Designing a minibinder against a DUF4783 domain-containing protein

The target is a DUF4783 domain-containing protein from a Saprospiraceae bacterium.

Target sequence: MRLPLIVVLSIFGLSAQTQGFSNFLDLMRKSDLNSMAEMMDQRMQYCFNDQIEIADKSVVIKALKAFLDRNVPKSIQPVHKGNSKGDDSSFTIATMESLNGRKYRIYLYGEAVHSKFLIKELRIDPL

Starting binder sequence: DEEEEEKEEALDIAKWWASLGKTSNEEYIESKVKRLRPFIDAFPEEVAKLLGKELVKRVKEKVKDKKKAEKLISEIIKYYEERFGEKLEV

Structure prediction before any mutation:
């Protein structure tokens, strides 16, 4: 058990971007598409099954709904994260297991815009 | 052993991120180059440099306009110089 990691993660160890990704992944676990849309930039880059597109978030949410309907989340676990100098932009990568047994890698990219963290890119590929 | 497994996972993730999928969409590729910095900062130097080389390879493969490809590659090299004090070897 790695308790020291939790003790080291003070309030200064949690950025707005880290909390934003954690919140977004929580919403994804619940399939709360409306709340997820509120965290998205109006124009998104997205990729499902290696098909990369640039579209309005309404298109992305529709695709995400179809994906989550076919792949009800059993678990979603963050595995990597990063920030740029100045903490203006960040990413996280998570693994997801669906109730149907399929596993996916999720990439999220976001930026702080006018003190609001926005998701600008979502990629989901099968593992 | 635990550090080697984490490095291998990081390399796999970096290759996946830099693969650009099957896209030939140059707008997406340009955006990927612009979003590279937090990824460079997040991984060990060895992994970050392999990521950069893979991304340069994909830019060369997928960006048909030679002048645009050279510009994007120059931007990638510049980011590595800013981060590590030396240019990416490509």

Nothing here is measured: all structures and outcomes are computed predictions.

The first candidate changes the binder from W to Y at position 17, R to K at position 37 and D to N at position 41. The model suggests that these replacements leave affinity about where it was. Binder Y17 still rests against target Y107 but lacks the tryptophan's hydrogen bond, while binder N41 gains one to the backbone of target N83. Loss and gain may cancel. The starting sequence remains the working design.

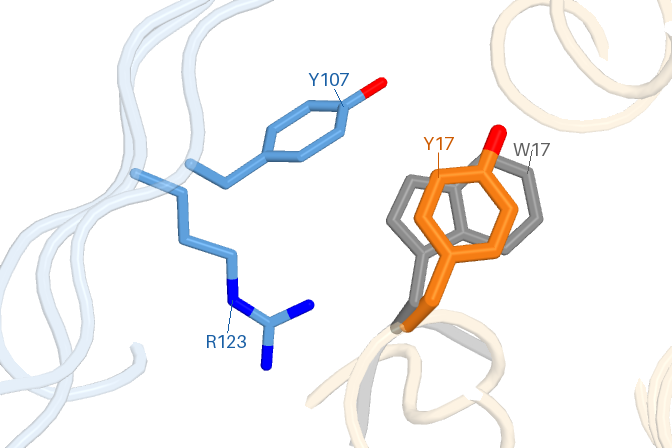
W to Y at position 17 near target Y107 and R123, with the old side chain gray, the new one orange and target residues blue. Throughout, dashed lines are the polar contacts of just the one model drawn; the text counts only contacts that most of the models share.

Next come E to H at position 9, Y to K at position 28 and P to L at position 38. Scoring them suggests far poorer binding. Binder Y28 normally lies against target Q45, I52 and E121, and binder P38 against target N83, S84 and F91. The altered binder cannot be placed reliably, so its contacts are unknown, and it is dropped.

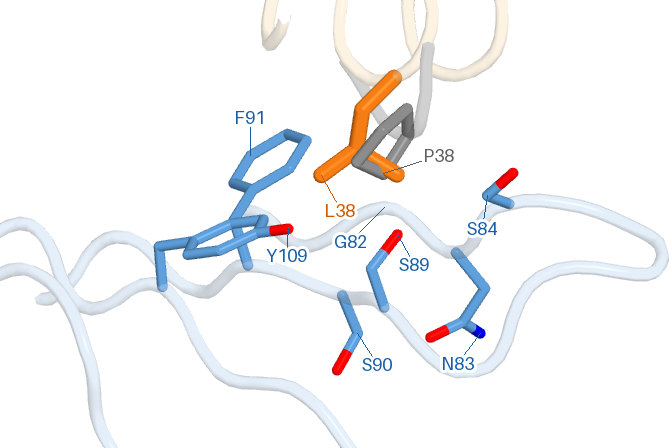
P to L at position 38, with target N83, S84 and F91.

In silico, S to Q at position 19 should raise affinity. The binder's loop serine hydrogen bonds to target R123, whereas glutamine only grazes it, and the salt bridge from binder K32 to target E121 also disappears. These contacts do not explain the gain. The candidate becomes the working design.

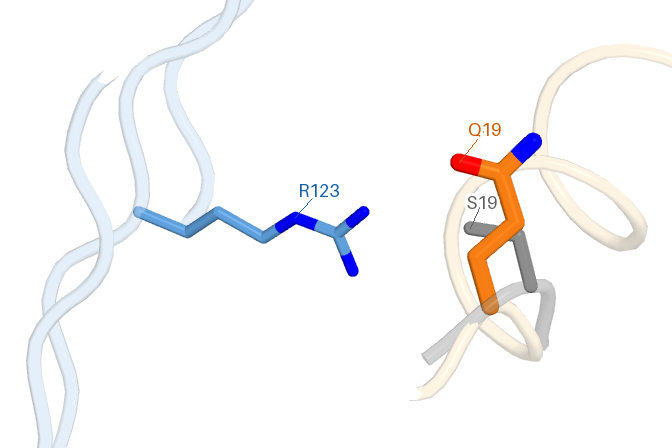
S to Q at position 19, with target R123.

The predicted effect of L to R at position 20 on binding, judged against the working design, is a reduction. Leucine brushes target I52, and arginine finds no lasting partner. Binder T23 gains contact with target D50 while binder Y28 loses its hydrogen bond to target E121, so the cost may come from a shift in the loop. Leucine stays.

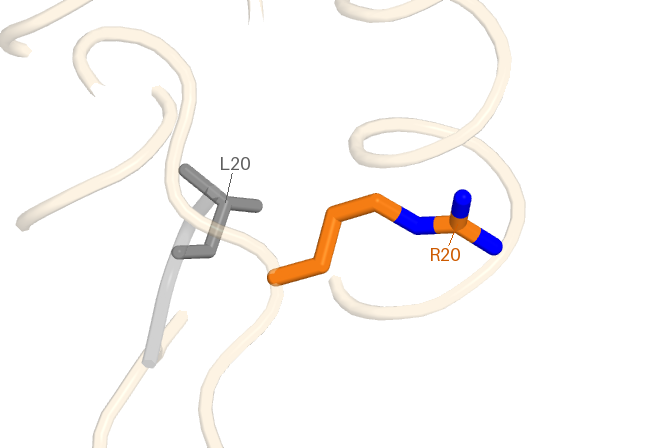
L to R at position 20, with the old binder laid onto the new pose and no target residue near enough to draw.

Now take E to Q at position 27, R to Y at position 37 and P to V at position 38, all in the second helix. The model suggests that they leave affinity lower than before. Neutral binder Q27 gives up a salt bridge to target R43. Binder Y37 gains contacts with target S84 and S89, and valine keeps proline's partners. The lost charge pair may outweigh the gains, and the set is discarded.

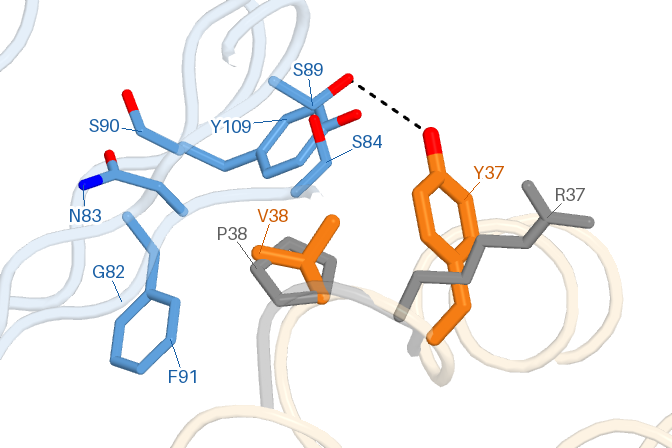
P to V at position 38 and R to Y at position 37, with target N83, S84, S89 and F91.

Scoring R to L at position 35 suggests much poorer binding. From the second helix, the binder's arginine lies against target Y109, hydrogen bonds to target Q45 and forms a salt bridge with target E121. Leucine preserves only the packing, which implies that the charged tip matters greatly. Arginine is retained.

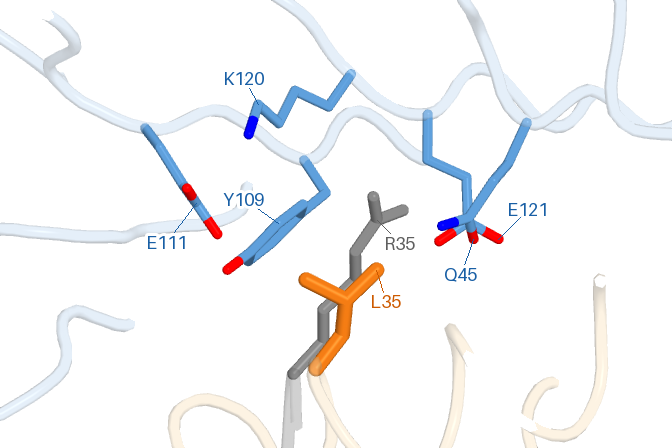
R to L at position 35, with target Q45, Y109 and E121.

The next candidate combines W to H at position 16, W to Q at position 17 and Q to G at position 19. In silico, this should lower affinity sharply. The two tryptophans of the first helix cover target I93, R105, Y107, R123 and D125. Smaller, more polar side chains probably cannot cover that much sheet, although no dependable complex emerges to inspect. The working design stands.

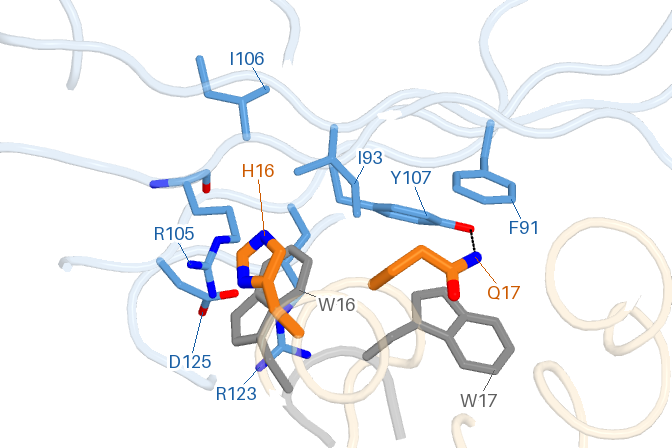
W to H at position 16 and W to Q at position 17, with target R105, Y107, R123 and D125.

Consider G to I at position 21, S to K at position 31 and P to L at position 38. Their computed effect on binding is a large reduction. Binder I21 has no stable partner, binder K31 loses serine's hydrogen bond to target Q45, and binder W17 loses its bond to target Y107. Binder L38 touches more of the target than proline does, a reminder that extra contact need not mean a better fit. None is kept.

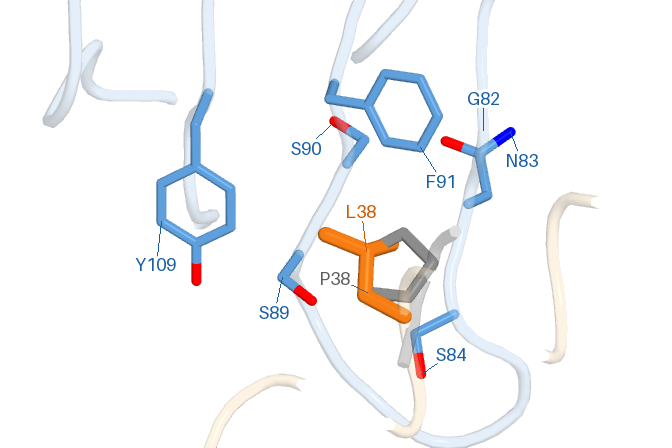
P to L at position 38, with target S89, S90, F91 and Y109.

Another candidate carries L to Y at position 20, T to S at position 23 and F to L at position 39. The model suggests that it leaves affinity higher than before. In the binder's loop, Y20 only skims the target, but S23 trades packing on target I52 for a hydrogen bond to its backbone. Binder L39 keeps a hydrophobic contact with target F91, which binder F43 now also reaches. Credit cannot be divided among the replacements, and all three enter the working design.

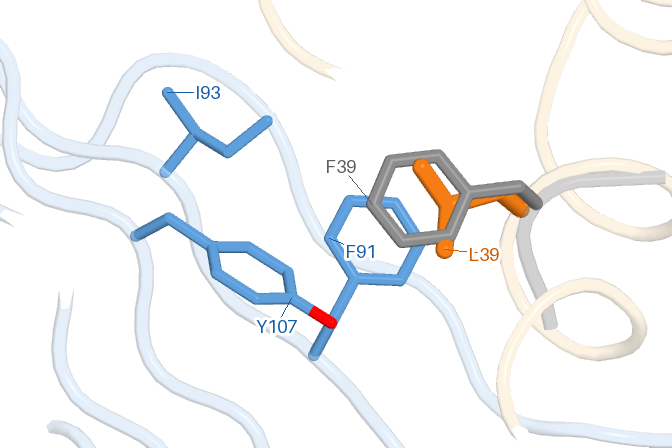
F to L at position 39, with target F91, I93 and Y107.

Then come K to R at position 22, L to A at position 39 and F to L at position 43. Scoring these suggests far poorer binding. Binder R22 gains a salt bridge with target D50, but alanine scarcely reaches target F91, and binder L43 loses the ring's contacts with target H80 and F91. A new charge pair apparently cannot repay the lost packing, and the candidate is set aside.

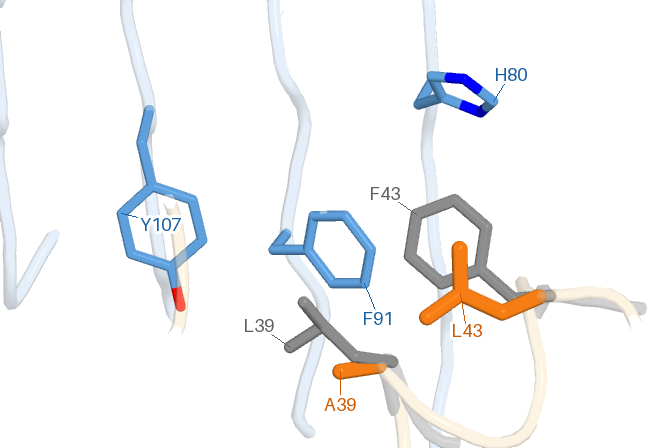
L to A at position 39 and F to L at position 43, with target H80, F91 and Y107.

In silico, Q to Y at position 19, P to V at position 38 and L to M at position 39 should together lower affinity. In the working design, binder Q19 now makes a backbone hydrogen bond with target R123, which tyrosine loses. Valine and methionine both still meet target F91, but binder D41 loses its bond to the backbone of target K85. The missing hydrogen bonds may be responsible. Nothing carries forward.

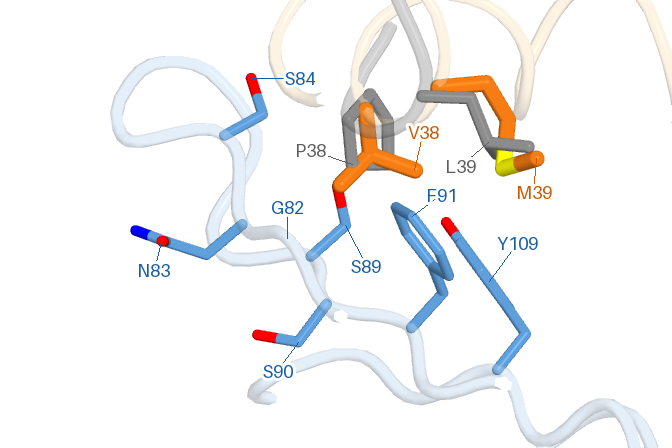
P to V at position 38 and L to M at position 39, with target N83, S84, F91 and Y109.

The following candidate has D to N at position 12, S to E at position 31 and F to L at position 43. Against the working design, the modelled effect on binding is a steep reduction. Asparagine forfeits a salt bridge with target R105, glutamate touches target Q45 without serine's hydrogen bond, and leucine again misses target H80 and F91. Any of these losses could contribute, and the set is dropped.

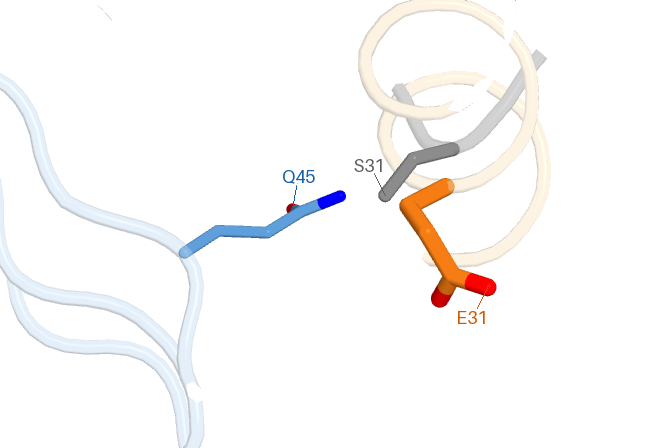
S to E at position 31, with target Q45.

Next are W to F at position 16, K to E at position 32 and L to G at position 51. The model suggests that they leave affinity far lower. Binder F16 loses hydrogen bonds to target R123 and D125, while binder E32 removes a positive charge near target R123 but hardly engages it. Binder position 51 makes no lasting target contact, though glycine could destabilize the third helix. The working design is unchanged.

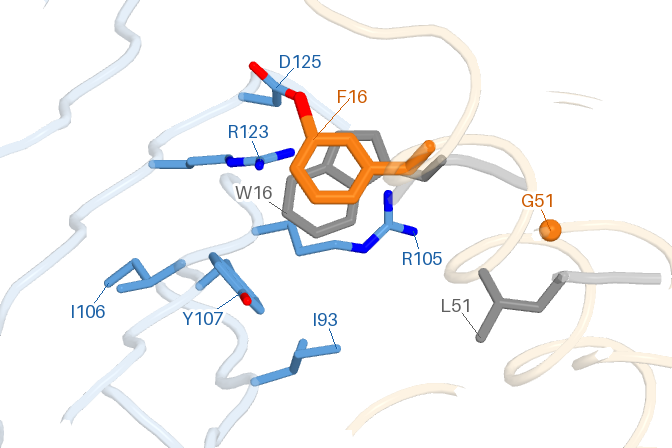
W to F at position 16 and L to G at position 51, with target R105, R123 and D125.

Scoring W to F at position 16 alone suggests much poorer binding. Phenylalanine still lies across target R105, Y107, R123 and D125, but both hydrogen bonds are gone, and binder F43 leaves target F91. An aromatic ring thus seems insufficient without tryptophan's size and its NH donor. Tryptophan stays.

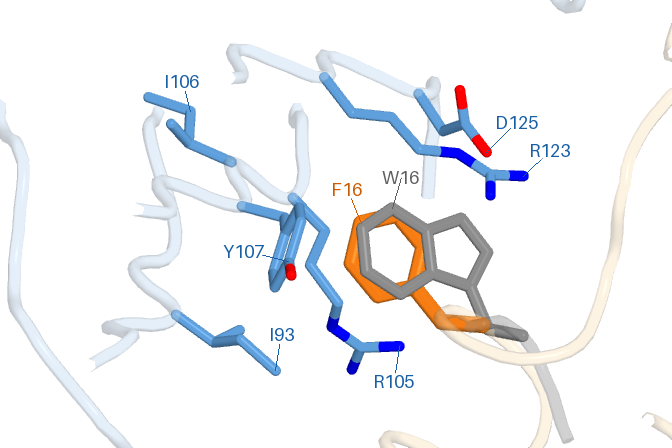
W to F at position 16, with target I93, R105, Y107, R123 and D125.

In silico, L to N at position 39 should lower affinity greatly. Both side chains touch target F91 and are similar in size, but an amide pressed against this ring probably sheds water without gaining a hydrogen bond partner. Binder I13 also loses contact with target R105. Leucine is retained.

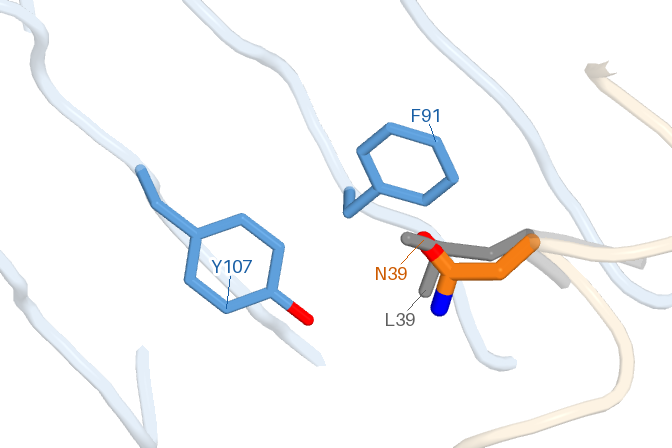
L to N at position 39, with target F91 and Y107.

Now take I to M at position 13, Q to S at position 19 and Y to R at position 28. Their predicted effect on binding, judged against the working design, is an improvement. Binder M13 stays on target H80 and I93 but leaves target R105, perhaps making room for binder E9, which gains a salt bridge there and a hydrogen bond to target H80. The restored serine hydrogen bonds to target R123. Binder R28 exchanges tyrosine's bond with target E121 for one to the backbone of target I52, while binder R35 loses its bond to target Q45. The three replacements carry forward together, their separate effects unknown.

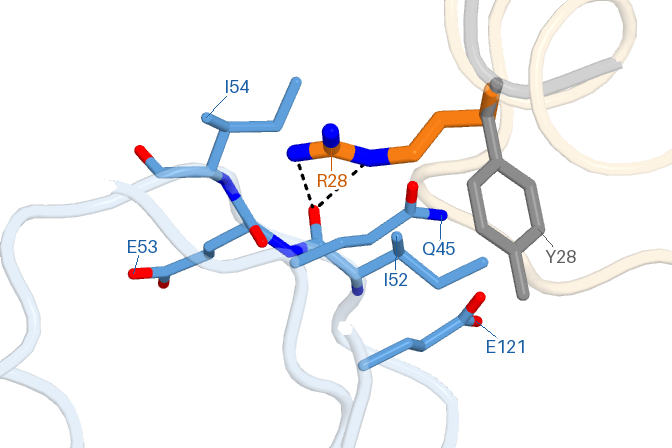
Y to R at position 28, with target Q45, I52 and E121.

Another candidate makes M to Y at position 13, W to Q at position 17 and S to G at position 23. The model suggests that affinity ends up far lower than before. Binder Y13 reaches target R105, and binder E9 loses both of its new interactions. Glutamine lacks the hydrogen bond to target Y107, and glycine the one serine now makes to the backbone of target D50. These polar losses plausibly add up, and none of the replacements is kept.

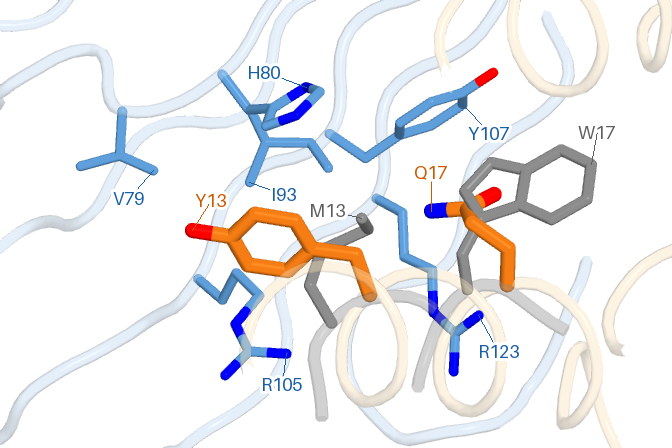
M to Y at position 13 and W to Q at position 17, with target H80, I93, R105 and Y107.

Scoring G to A at position 21 suggests far poorer binding. Glycine only brushes target D50, whereas alanine sits against it. Farther away, binder E9 loses its bonds to target H80 and R105, and binder F43 leaves target F91. Even a methyl group may crowd or reshape this loop enough to shift the binder, so glycine stays.

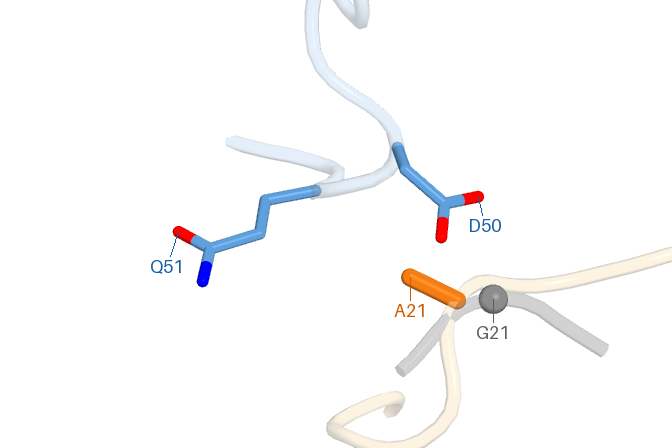
G to A at position 21, with target D50 and Q51.

The best design overall is predicted to bind far better than the start, and its interface is modelled with confidence. It carries I to M at position 13, L to Y at position 20, T to S at position 23, Y to R at position 28 and F to L at position 39.

Final binder sequence: DEEEEEKEEALDMAKWWASYGKSSNEERIESKVKRLRPLIDAFPEEVAKLLGKELVKRVKEKVKDKKKAEKLISEIIKYYEERFGEKLEV

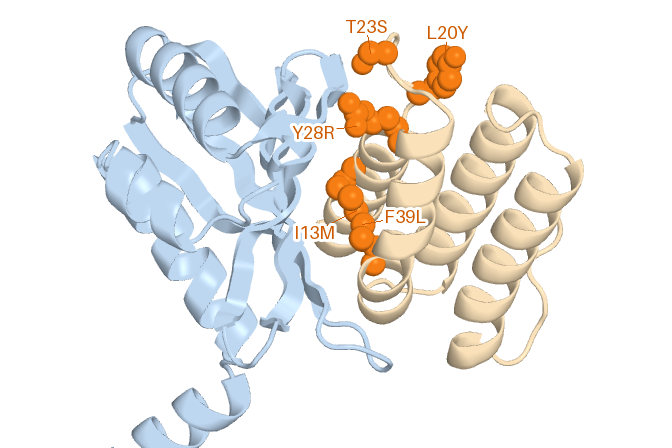
The final complex, with the target pale blue, the binder pale orange and side chains that differ from the start as orange spheres.

The predictions favor a binder that covers the target's sheet with both packing and well-placed polar groups. Single replacements give the clearest guidance: tryptophan at binder position 16 to bond with target R123 and D125, arginine at 35 to pair with target E121, a hydrophobic side chain such as leucine at 39 against target F91, and glycine at 21 in the loop.

Grouped replacements give weaker support to acidic residues at binder positions 9 and 12 facing target R105, methionine at 13 and phenylalanine at 43 around target H80, and proline at 38 beside target N83 and S84. They also point to serine at 23 and arginine at 28 for the target backbone at D50 and I52, serine at 31 for target Q45, and an aromatic ring at 17 on target Y107.

The predictions disfavor shrinking the side chains around target F91 or making them polar, adding a side chain at binder position 21, placing arginine at 20, and preserving the packing at 16 or 35 while giving up the hydrogen bonds or salt bridge that come with it.